# Computed variants of a nanobody against a MaoC-like dehydratase domain protein

A tryptophan on a strand is the most distinctive residue of the site studied here, with arginines near it and a run of three glutamates in a neighbouring loop. It belongs to the N-terminal part of a MaoC-like dehydratase domain-containing protein from Candidatus Helarchaeota archaeon, and the binder is a nanobody. All structures and outcomes below were computed, not measured. Residues are numbered sequentially along each chain as shown.

Target sequence: MDNIIILLKEIDEVLQAISPMKIRVKQKDLIKFYEITQDSEDHYVHDGKEAAISPGYFLTLLAPMATKVMVSILGHQSLPKIRGVIHSKSEINFFKSIAYGVYNLWSRVETLQKKKGKTGNYLVLTFRMSLLNEKEEEVANDIHQFFLRVKEDDN

Starting nanobody sequence: QVQLVESGGGLVQAGGSLTLSCVASGRTFRITGMGWFRQAPGKEREFVAAITRPFGTTNYADSVKGRFTISRDDAKNTVYLQMNSLKPEETAVYYCAAADRFGSYDSAESYAYWGQGTQVTVSS

Here is the predicted structure of the unmutated complex.
């Protein structure tokens, strides 16, 4: 039975309904982040056009989309077996220099896997959040995983 | 895996119109954009038109601007190419292509998946 394939299609439909999010990369926000996290390295260029984006700062930019994905999946009536997010992981990739300015964040499904854990079965949803410049070029992404608690049908 | 199937090709007189369709199936959620290319006998494959998935941004080869229109129906996983005012030199096999990464959609190298092609013949 291919119920995982059906579920993947339903999750894809949920994610496709999420509009791209506008993300602004500002120098002052980056400086403030490094001050708060006590990252005092001079690797970021304060007087240049380009941001020295750490993975930590990048995750703060993505958090609204990750939250929107989570809320959309958990609240969707076509996905009643999904009960919550147990855990999440990120693989962050940078491809192009990031100038200060406005970007768009867009998400898509990558894979869905069923796994067996100590307390029962769970799902691993992998989705990609892509940061796109004004030319729709991918400057960075997060290959994000949600570990999802599911309701079992029987044993 | 993404599979692409073109349809709508055929014989048309110069100045006529055709609509090509391309249906995508399989893991279509991977697609970042789709495009049309064409290849006439003895010539290299050339870009015709592309449409991106996130925003529906269109791009056209200069030779077809104003005459061809690319569009999509996401519910059907289908991309269309409306070709108007066709010229005999546009006789070619037309290929649908799909990208699974972001890039320059006017370059064939940006596309991971290709259809088998549909013949368009424009008689003078």
């Amino acid at each position: 039975m291919d119920n995982i394939i059906i579920l993947l299609k339903e999750i894809d439909e949920v994610l496709q309904a999420i509009s791209p999010m506008k993300i602004r990369v500002k120098q002052k926000d980056l400086i403030k982040f490094y001050e708060i996290t006590q990252d005092s390295e001079d690797h970021y260029v304060h007087d240049g056009k380009e941001a020295a984006i750490s993975p930590g700062y990048f995750l703060t930019l993505l958090a609204p989309m990750a939250t929107k994905v989570m809320v959309s999946i958990l609240g969707h009536q076509s996905l009643p077996k999904i009960r919550g997010v147990i855990h999440s992981k990120s693989e962050i990739n940078f491809f192009k220099s990031i100038a200060y300015g406005v970007y768009n964040l867009w998400s898509r499904v990558e894979t869905l896997q069923k796994k067996k854990g100590k307390t029962g079965n769970y799902l691993v949803l992998t989705f990609r959040m892509s940061l796109l410049n004004e030319k729709e070029e991918e400057v960075a992404n997060d290959i994000h995983q949600f570990f999802l608690r599911v309701k079992e049908d029987d044993n | 895996q993404v599979q692409l199937v073109e349809s709508g090709g055929g014989l048309v007189q110069a100045g006529g119109s055709l609509t090509l369709s391309c249906v995508a199936s399989g893991r279509t959620f991977r697609i970042t954009g789709m495009g049309w290319f064409r290849q006439a006998p003895g010539k290299e494959r050339e870009f015709v038109a592309a449409i991106t998935r996130p925003f529906g941004t269109t791009n056209y080869a200069d030779s077809v601007k104003g005459r061809f229109t690319i569009s999509r129906d996401d519910a059907k996983n289908t991309v269309y190419l409306q070709m108007n005012s066709l010229k005999p030199e546009e006789t070619a096999v037309y290929y649908c292509a799909a990208a699974d990464r972001f890039g320059s959609y006017d370059s064939a190298e940006s596309y991971a998946y290709w259809g088998q092609g549909t013949q368009v013949t424009v008689s003078s």

The tryptophan is W106 of the target. In the starting model, binder residues R53, P54 and F102 lay against it. F102, in CDR3, also touched target S130, L132 and E138. In CDR2, T52 and T57 hydrogen-bonded to target E136, F55 covered P20, N104 and E136, and R53 formed a salt bridge with D12. In CDR1, the side chain of R27 bonded to the backbone of E110, F29 rested on L8, D12, V109 and E110, and the backbone of R30 bonded to R108, as did that of D100 in CDR3.

Each variant below was built on the running best, which at first was the starting design.

1. The predicted interface of F29H + R30F against the target was likely better than that of the running best, so both mutations were carried forward. Both residues sit in CDR1. F29 had touched target L8, D12, V109 and E110, whereas H29 kept only D12 and V109. The backbone hydrogen bond from residue 30 to R108 survived the change to phenylalanine. These contacts do not account for the gain. One possible reason is that removing the positive charge of R30 eased repulsion with R108, but the two mutations were not separated.

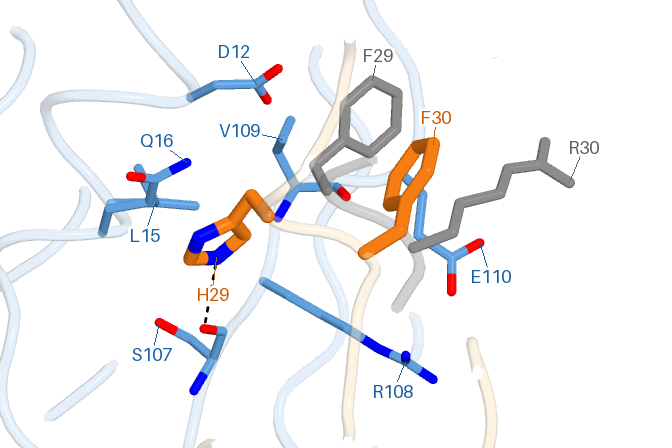
Close-up of F29H + R30F with target residues D12, R108, V109 and E110 among those drawn; the old side chains are gray, the new ones orange and the target's residues blue. Dashes in these pictures mark polar contacts in a single prediction; some don't hold up in repeat predictions, and the text doesn't count them.

2. Binding to the target was examined for the R27E + T32K variant, and the predicted result was a large loss relative to the running best, which stayed unchanged. In CDR1, the side chain of R27 had bonded to the backbone of target E110, while T32 only grazed W106 and R108. The variant could not be placed reliably, so it offers no new contacts to compare. Like charges probably contributed, since E27 would face acidic E110 and K32 would approach basic R108.

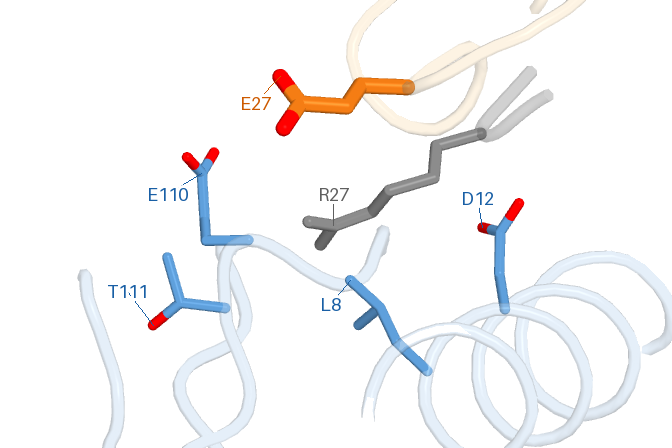
Close-up of R27E with target residues L8, D12, E110 and T111.

3. As a variant of the running best, T32P + D100E was predicted to be a far weaker binder of the target, and it was set aside. T32 in CDR1 had made slight contact with target W106 and R108, and the backbone of D100 in CDR3 had bonded to R108. No dependable placement was obtained for P32 or E100. Proline is rigid and glutamate is longer than aspartate, so either change may have disturbed its loop; the pair does not show which mattered.

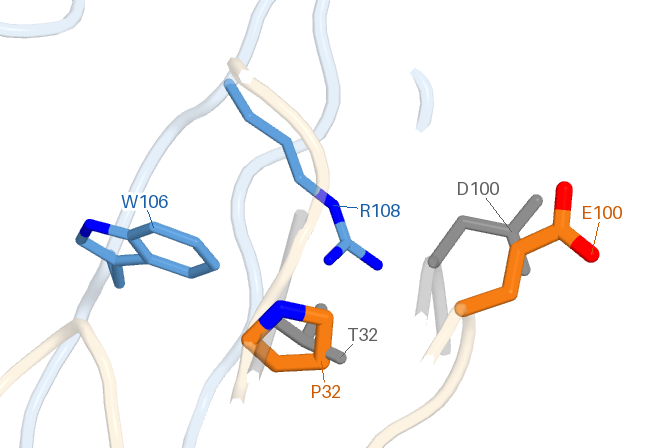
Close-up of T32P + D100E with target residues W106 and R108.

4. What T52Y + F102N was predicted to do to binding was weaken it severely, and the running best was kept. T52 in CDR2 had hydrogen-bonded to target E136 and lain against it. F102 in CDR3 had covered W106, S130, L132 and E138. The modelled complex was too uncertain to show what replaced these contacts. Asparagine is small and polar, so it was probably a poor substitute for an aromatic ring beside W106 and L132, though T52Y may share the blame.

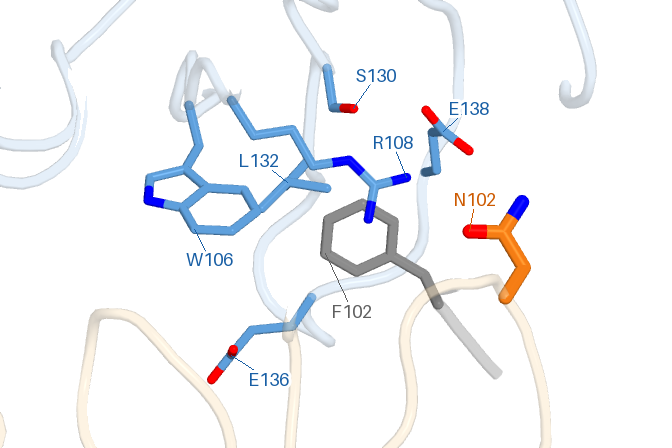
Close-up of F102N, laid onto the earlier design's pose, with target residues W106, S130, L132 and E138 among those drawn.

5. The predicted interface of F55W + D100Y against the target was likely far worse than that of the running best, which remained in place. F55 in CDR2 had rested on target P20, N104 and E136, and the backbone of D100 in CDR3 had bonded to R108. Neither new residue could be positioned with confidence. Both replacements are bulkier than the originals, so crowding is a plausible cause, but the two mutations cannot be judged separately.

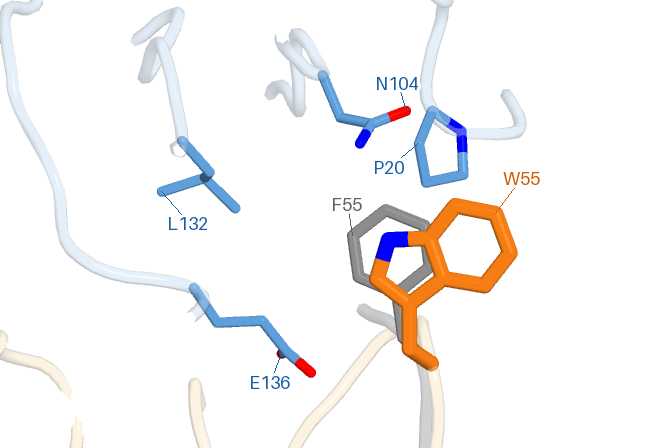
Close-up of F55W, laid onto the earlier design's pose, with target residues P20, N104, L132 and E136.

6. Binding to the target was examined for the R27N + F30Y variant, and the predicted result was a large loss relative to the running best. Neither mutation was retained. In CDR1, the side chain of R27 had bonded to the backbone of target E110, and the backbone of F30 to R108. The model gave no trustworthy arrangement for the replacements. Asparagine is shorter than arginine and uncharged, so it may not have replaced the link near E110. The part played by Y30 is unknown.

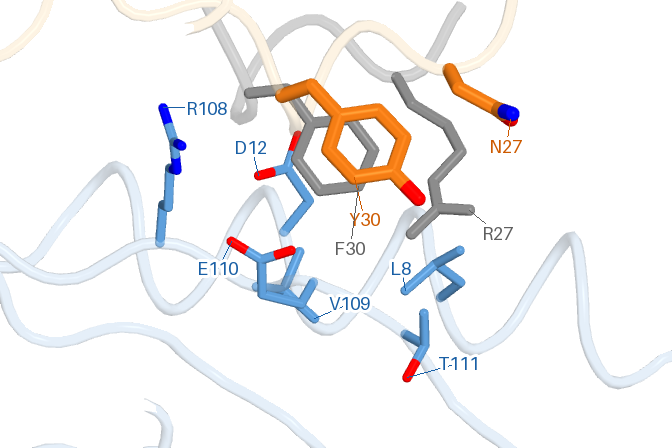
Close-up of R27N + F30Y with target residues D12, R108, V109 and E110 among those drawn.

7. As a variant of the running best, F102P was predicted to be a far weaker binder of the target, so F102 stayed. This CDR3 residue had covered target W106, S130, L132 and E138. The variant yielded no reliable complex from which to read the contacts of P102. Proline offers less surface than phenylalanine and no aromatic ring, which may have left this patch less well covered in a binder that still carried F30.

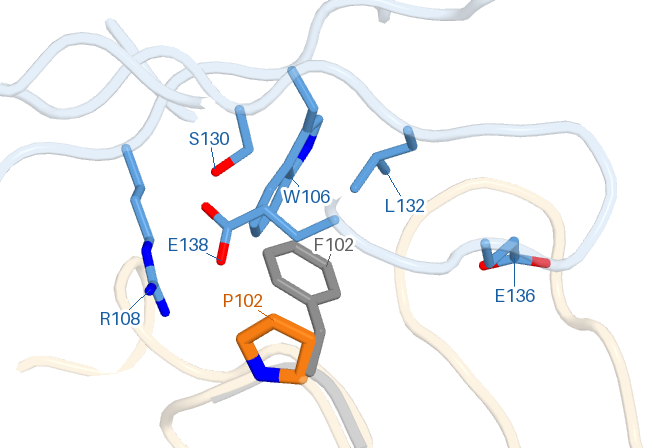
Close-up of F102P, laid onto the earlier design's pose, with target residues W106, S130, L132 and E138 among those drawn.

8. What F30I + F102P was predicted to do to binding was strengthen it, and both mutations entered the running best. In CDR1, I30 lost the backbone hydrogen bond that F30 had made to target R108, and settled on no lasting contact. In CDR3, P102 kept L132 and E138 but not W106 or S130. The backbone bond from D100 to R108 also disappeared, while T32 now lay against W106 and R108. That new T32 contact may have compensated in part. P102 had fared badly beside F30, so its effect appears to depend on its partner; F30I was not tested alone.

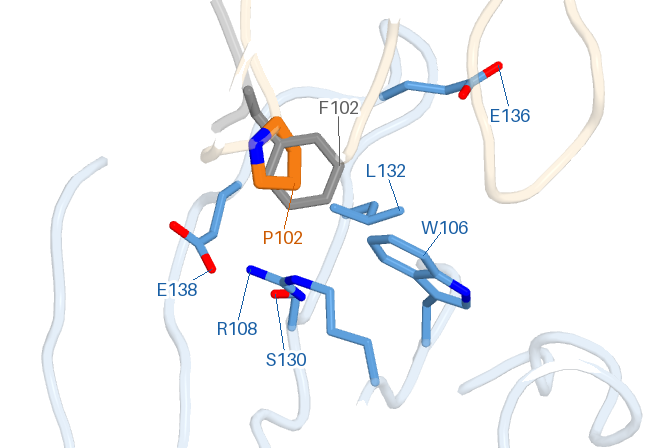
Close-up of F102P with target residues W106, S130, L132 and E138 among those drawn.

9. The predicted interface of P54D + G103E against the target was likely far worse than that of the running best, which was left unaltered. P54 in CDR2 had touched target P20 and W106, and G103 in CDR3 had made only faint contact with E136 and E137. The contacts of D54 and E103 could not be established. An aspartate probably suits the nonpolar surface of P20 and W106 less well than proline, although E103 also brought a negative charge towards two glutamates.

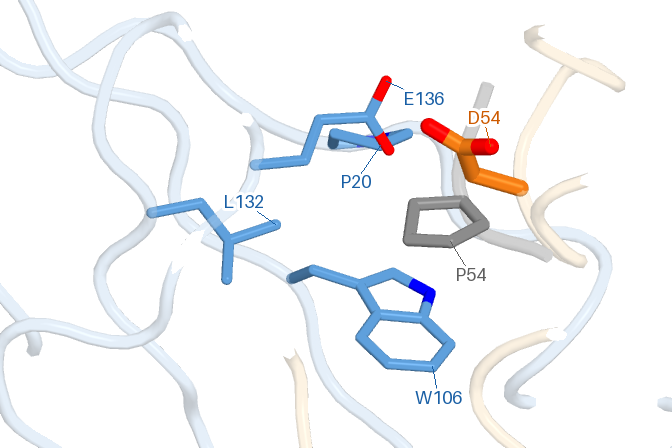
Close-up of P54D, laid onto the earlier design's pose, with target residues P20, W106, L132 and E136.

10. Binding to the target was examined for the I31W + R53M variant, and the predicted result was a large loss relative to the running best. I31 and R53 were therefore retained. I31 in CDR1 had no lasting contact with the target, and W31 gained only a marginal one with W106 and R108. In CDR2, M53 lay against W106 just as R53 had. The listed contacts therefore do not explain the size of the loss. The missing positive charge at position 53, or the bulk of W31, may have mattered.

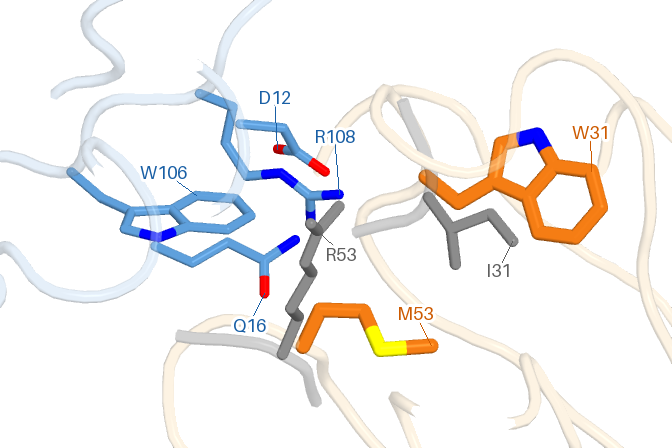
Close-up of I31W + R53M with target residues D12, Q16, W106 and R108.

11. As a variant of the running best, T32D was predicted to be a far stronger binder of the target, and D32 was carried forward. T32 in CDR1 had lain against target W106 and R108. D32 kept both contacts and added salt bridges with R108 and R128. Nearby, H29 reached L8, and I30 packed against R108 while its backbone bonded to the same residue. With only one mutation made, the gain can be assigned to D32, most likely because its negative charge met two arginines.

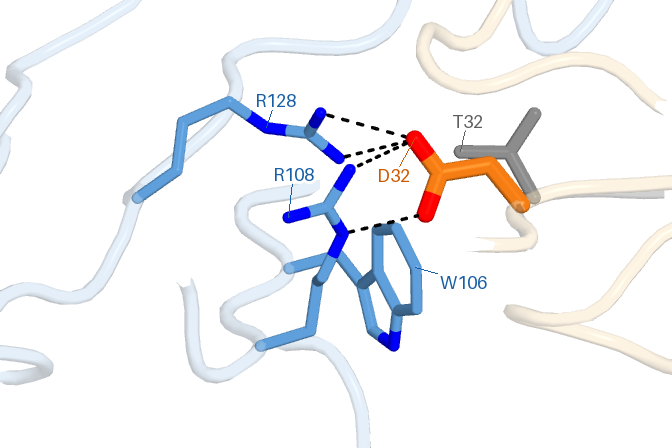
Close-up of T32D with target residues W106, R108 and R128.

12. What R101N + P102R was predicted to do to binding was weaken it severely, so R101 and P102 stayed. In CDR3, R101 had packed against target F95 and E138, with a salt bridge to E138 and a side-chain bond to its backbone; N101 merely grazed R128. P102 had touched W106, L132 and E138 and paired backbone to backbone with E138. R102 lost W106 and that pairing, but its side chain bonded to the backbone of E136. The salt bridge from R53 to D12 also vanished. Losing the charge of R101 beside E138 probably hurt, though the pair leaves its share unresolved.

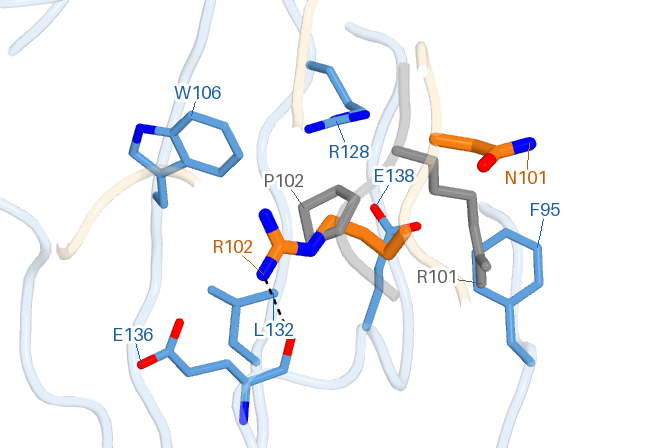
Close-up of R101N + P102R with target residues F95, W106, R128 and E138 among those drawn.

13. The predicted interface of P102G against the target was likely far worse than that of the running best, and P102 was kept. In CDR3, G102 retained the backbone pairing with target E138 but lost the packing against W106, L132 and E138. Because this was a single mutation, the loss belongs to position 102. Glycine has no side chain to cover the nonpolar surface, and its flexibility may also have loosened the loop.

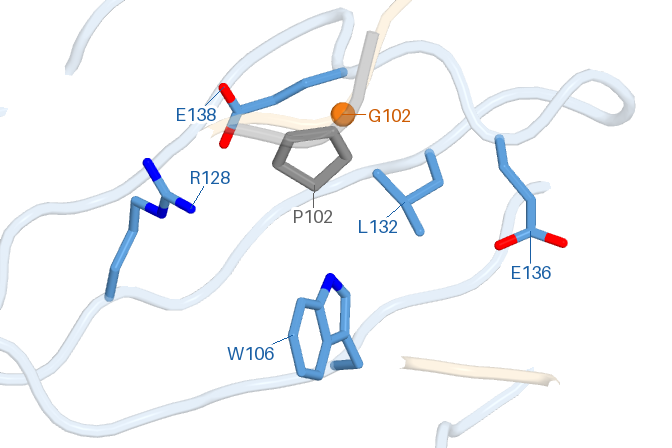
Close-up of P102G with target residues W106, L132, E136 and E138 among those drawn.

14. Binding to the target was examined for the D32V + G103T variant, and the predicted result was a large loss relative to the running best, which still held D32 and G103. In CDR1, V32 remained against target W106 and R108 but could not form the salt bridges that D32 had made with R108 and R128. I30 lost its contacts with R108, and H29 its contact with L8. In CDR3, T103 only brushed E137. The missing negative charge is a likely cause, but G103T may have contributed.

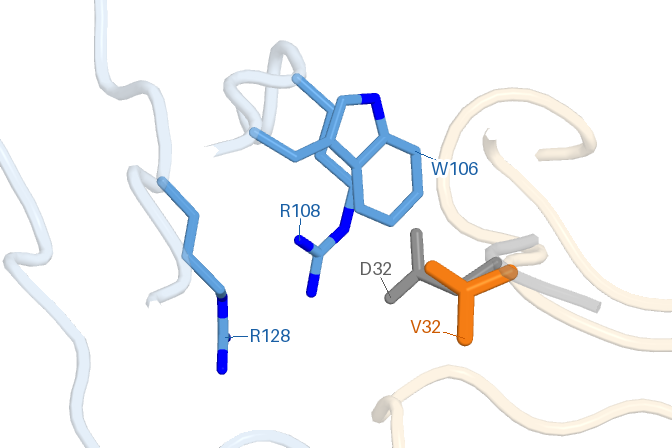
Close-up of D32V with target residues W106, R108 and R128.

15. As a variant of the running best, G103K was predicted to be a far weaker binder of the target, and G103 was retained. In CDR3, K103 made only fleeting contact with target E137, despite the opposite charges. Elsewhere, D32 lost its salt bridge with R128 and T52 its hydrogen bond to E136. D100 gained a salt bridge with R108 but came close to like-charged E110. The larger side chain probably disturbed the surrounding fit more than its charge helped.

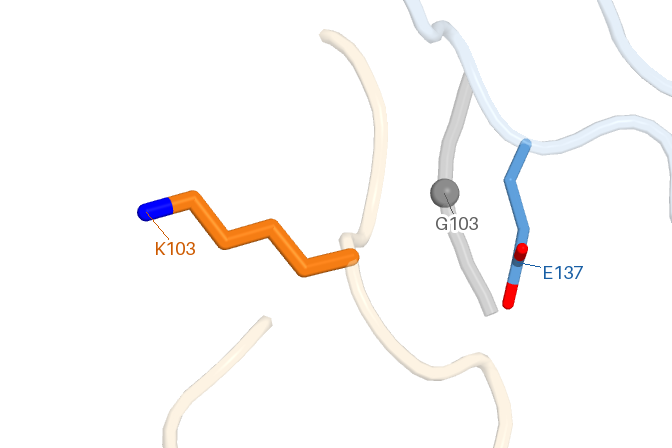
Close-up of G103K with target residue E137.

The overall best design was therefore the one carrying F29H, R30I, T32D and F102P, predicted to bind far better than the starting design.

Final nanobody sequence: QVQLVESGGGLVQAGGSLTLSCVASGRTHIIDGMGWFRQAPGKEREFVAAITRPFGTTNYADSVKGRFTISRDDAKNTVYLQMNSLKPEETAVYYCAAADRPGSYDSAESYAYWGQGTQVTVSS

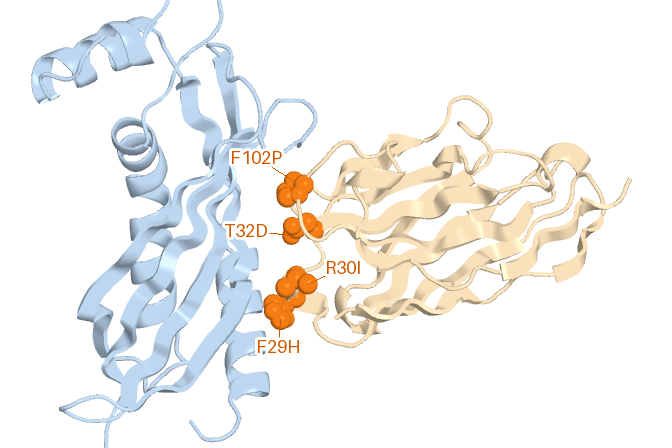
The whole final complex, with the target pale blue, the binder pale orange and the side chains that differ from the start shown as orange spheres.

What this target wants from a binder, as far as the predictions go, is charge matched to its arginines and glutamates around a well-covered W106. The clearest lesson is at position 32, where aspartate was favored beside target R108 and R128. Lysine, proline and valine there all came with large predicted losses, though each had a partner mutation.

Position 102 favored proline over glycine once I30 was in place, with contact to W106, L132 and E138. Proline did poorly beside F30, so positions 30 and 102 are best considered together. At position 103, glycine was favored: lysine alone was costly, and glutamate and threonine fared no better in pairs.

Other preferences are less certain because the mutations were paired. The predictions favor keeping arginine at 27 for the backbone of E110, at 53 for D12 and W106, and at 101 for E138. They also favor threonine at 52 near E136, proline at 54 against W106, phenylalanine at 55 over P20 and N104, and aspartate at 100 near R108 and R128. H29 entered only together with a change at position 30, so its own value remains open.

The changes to avoid are like charges facing the target's arginines or glutamates, polar replacements on the nonpolar surface around W106, and added bulk at position 103.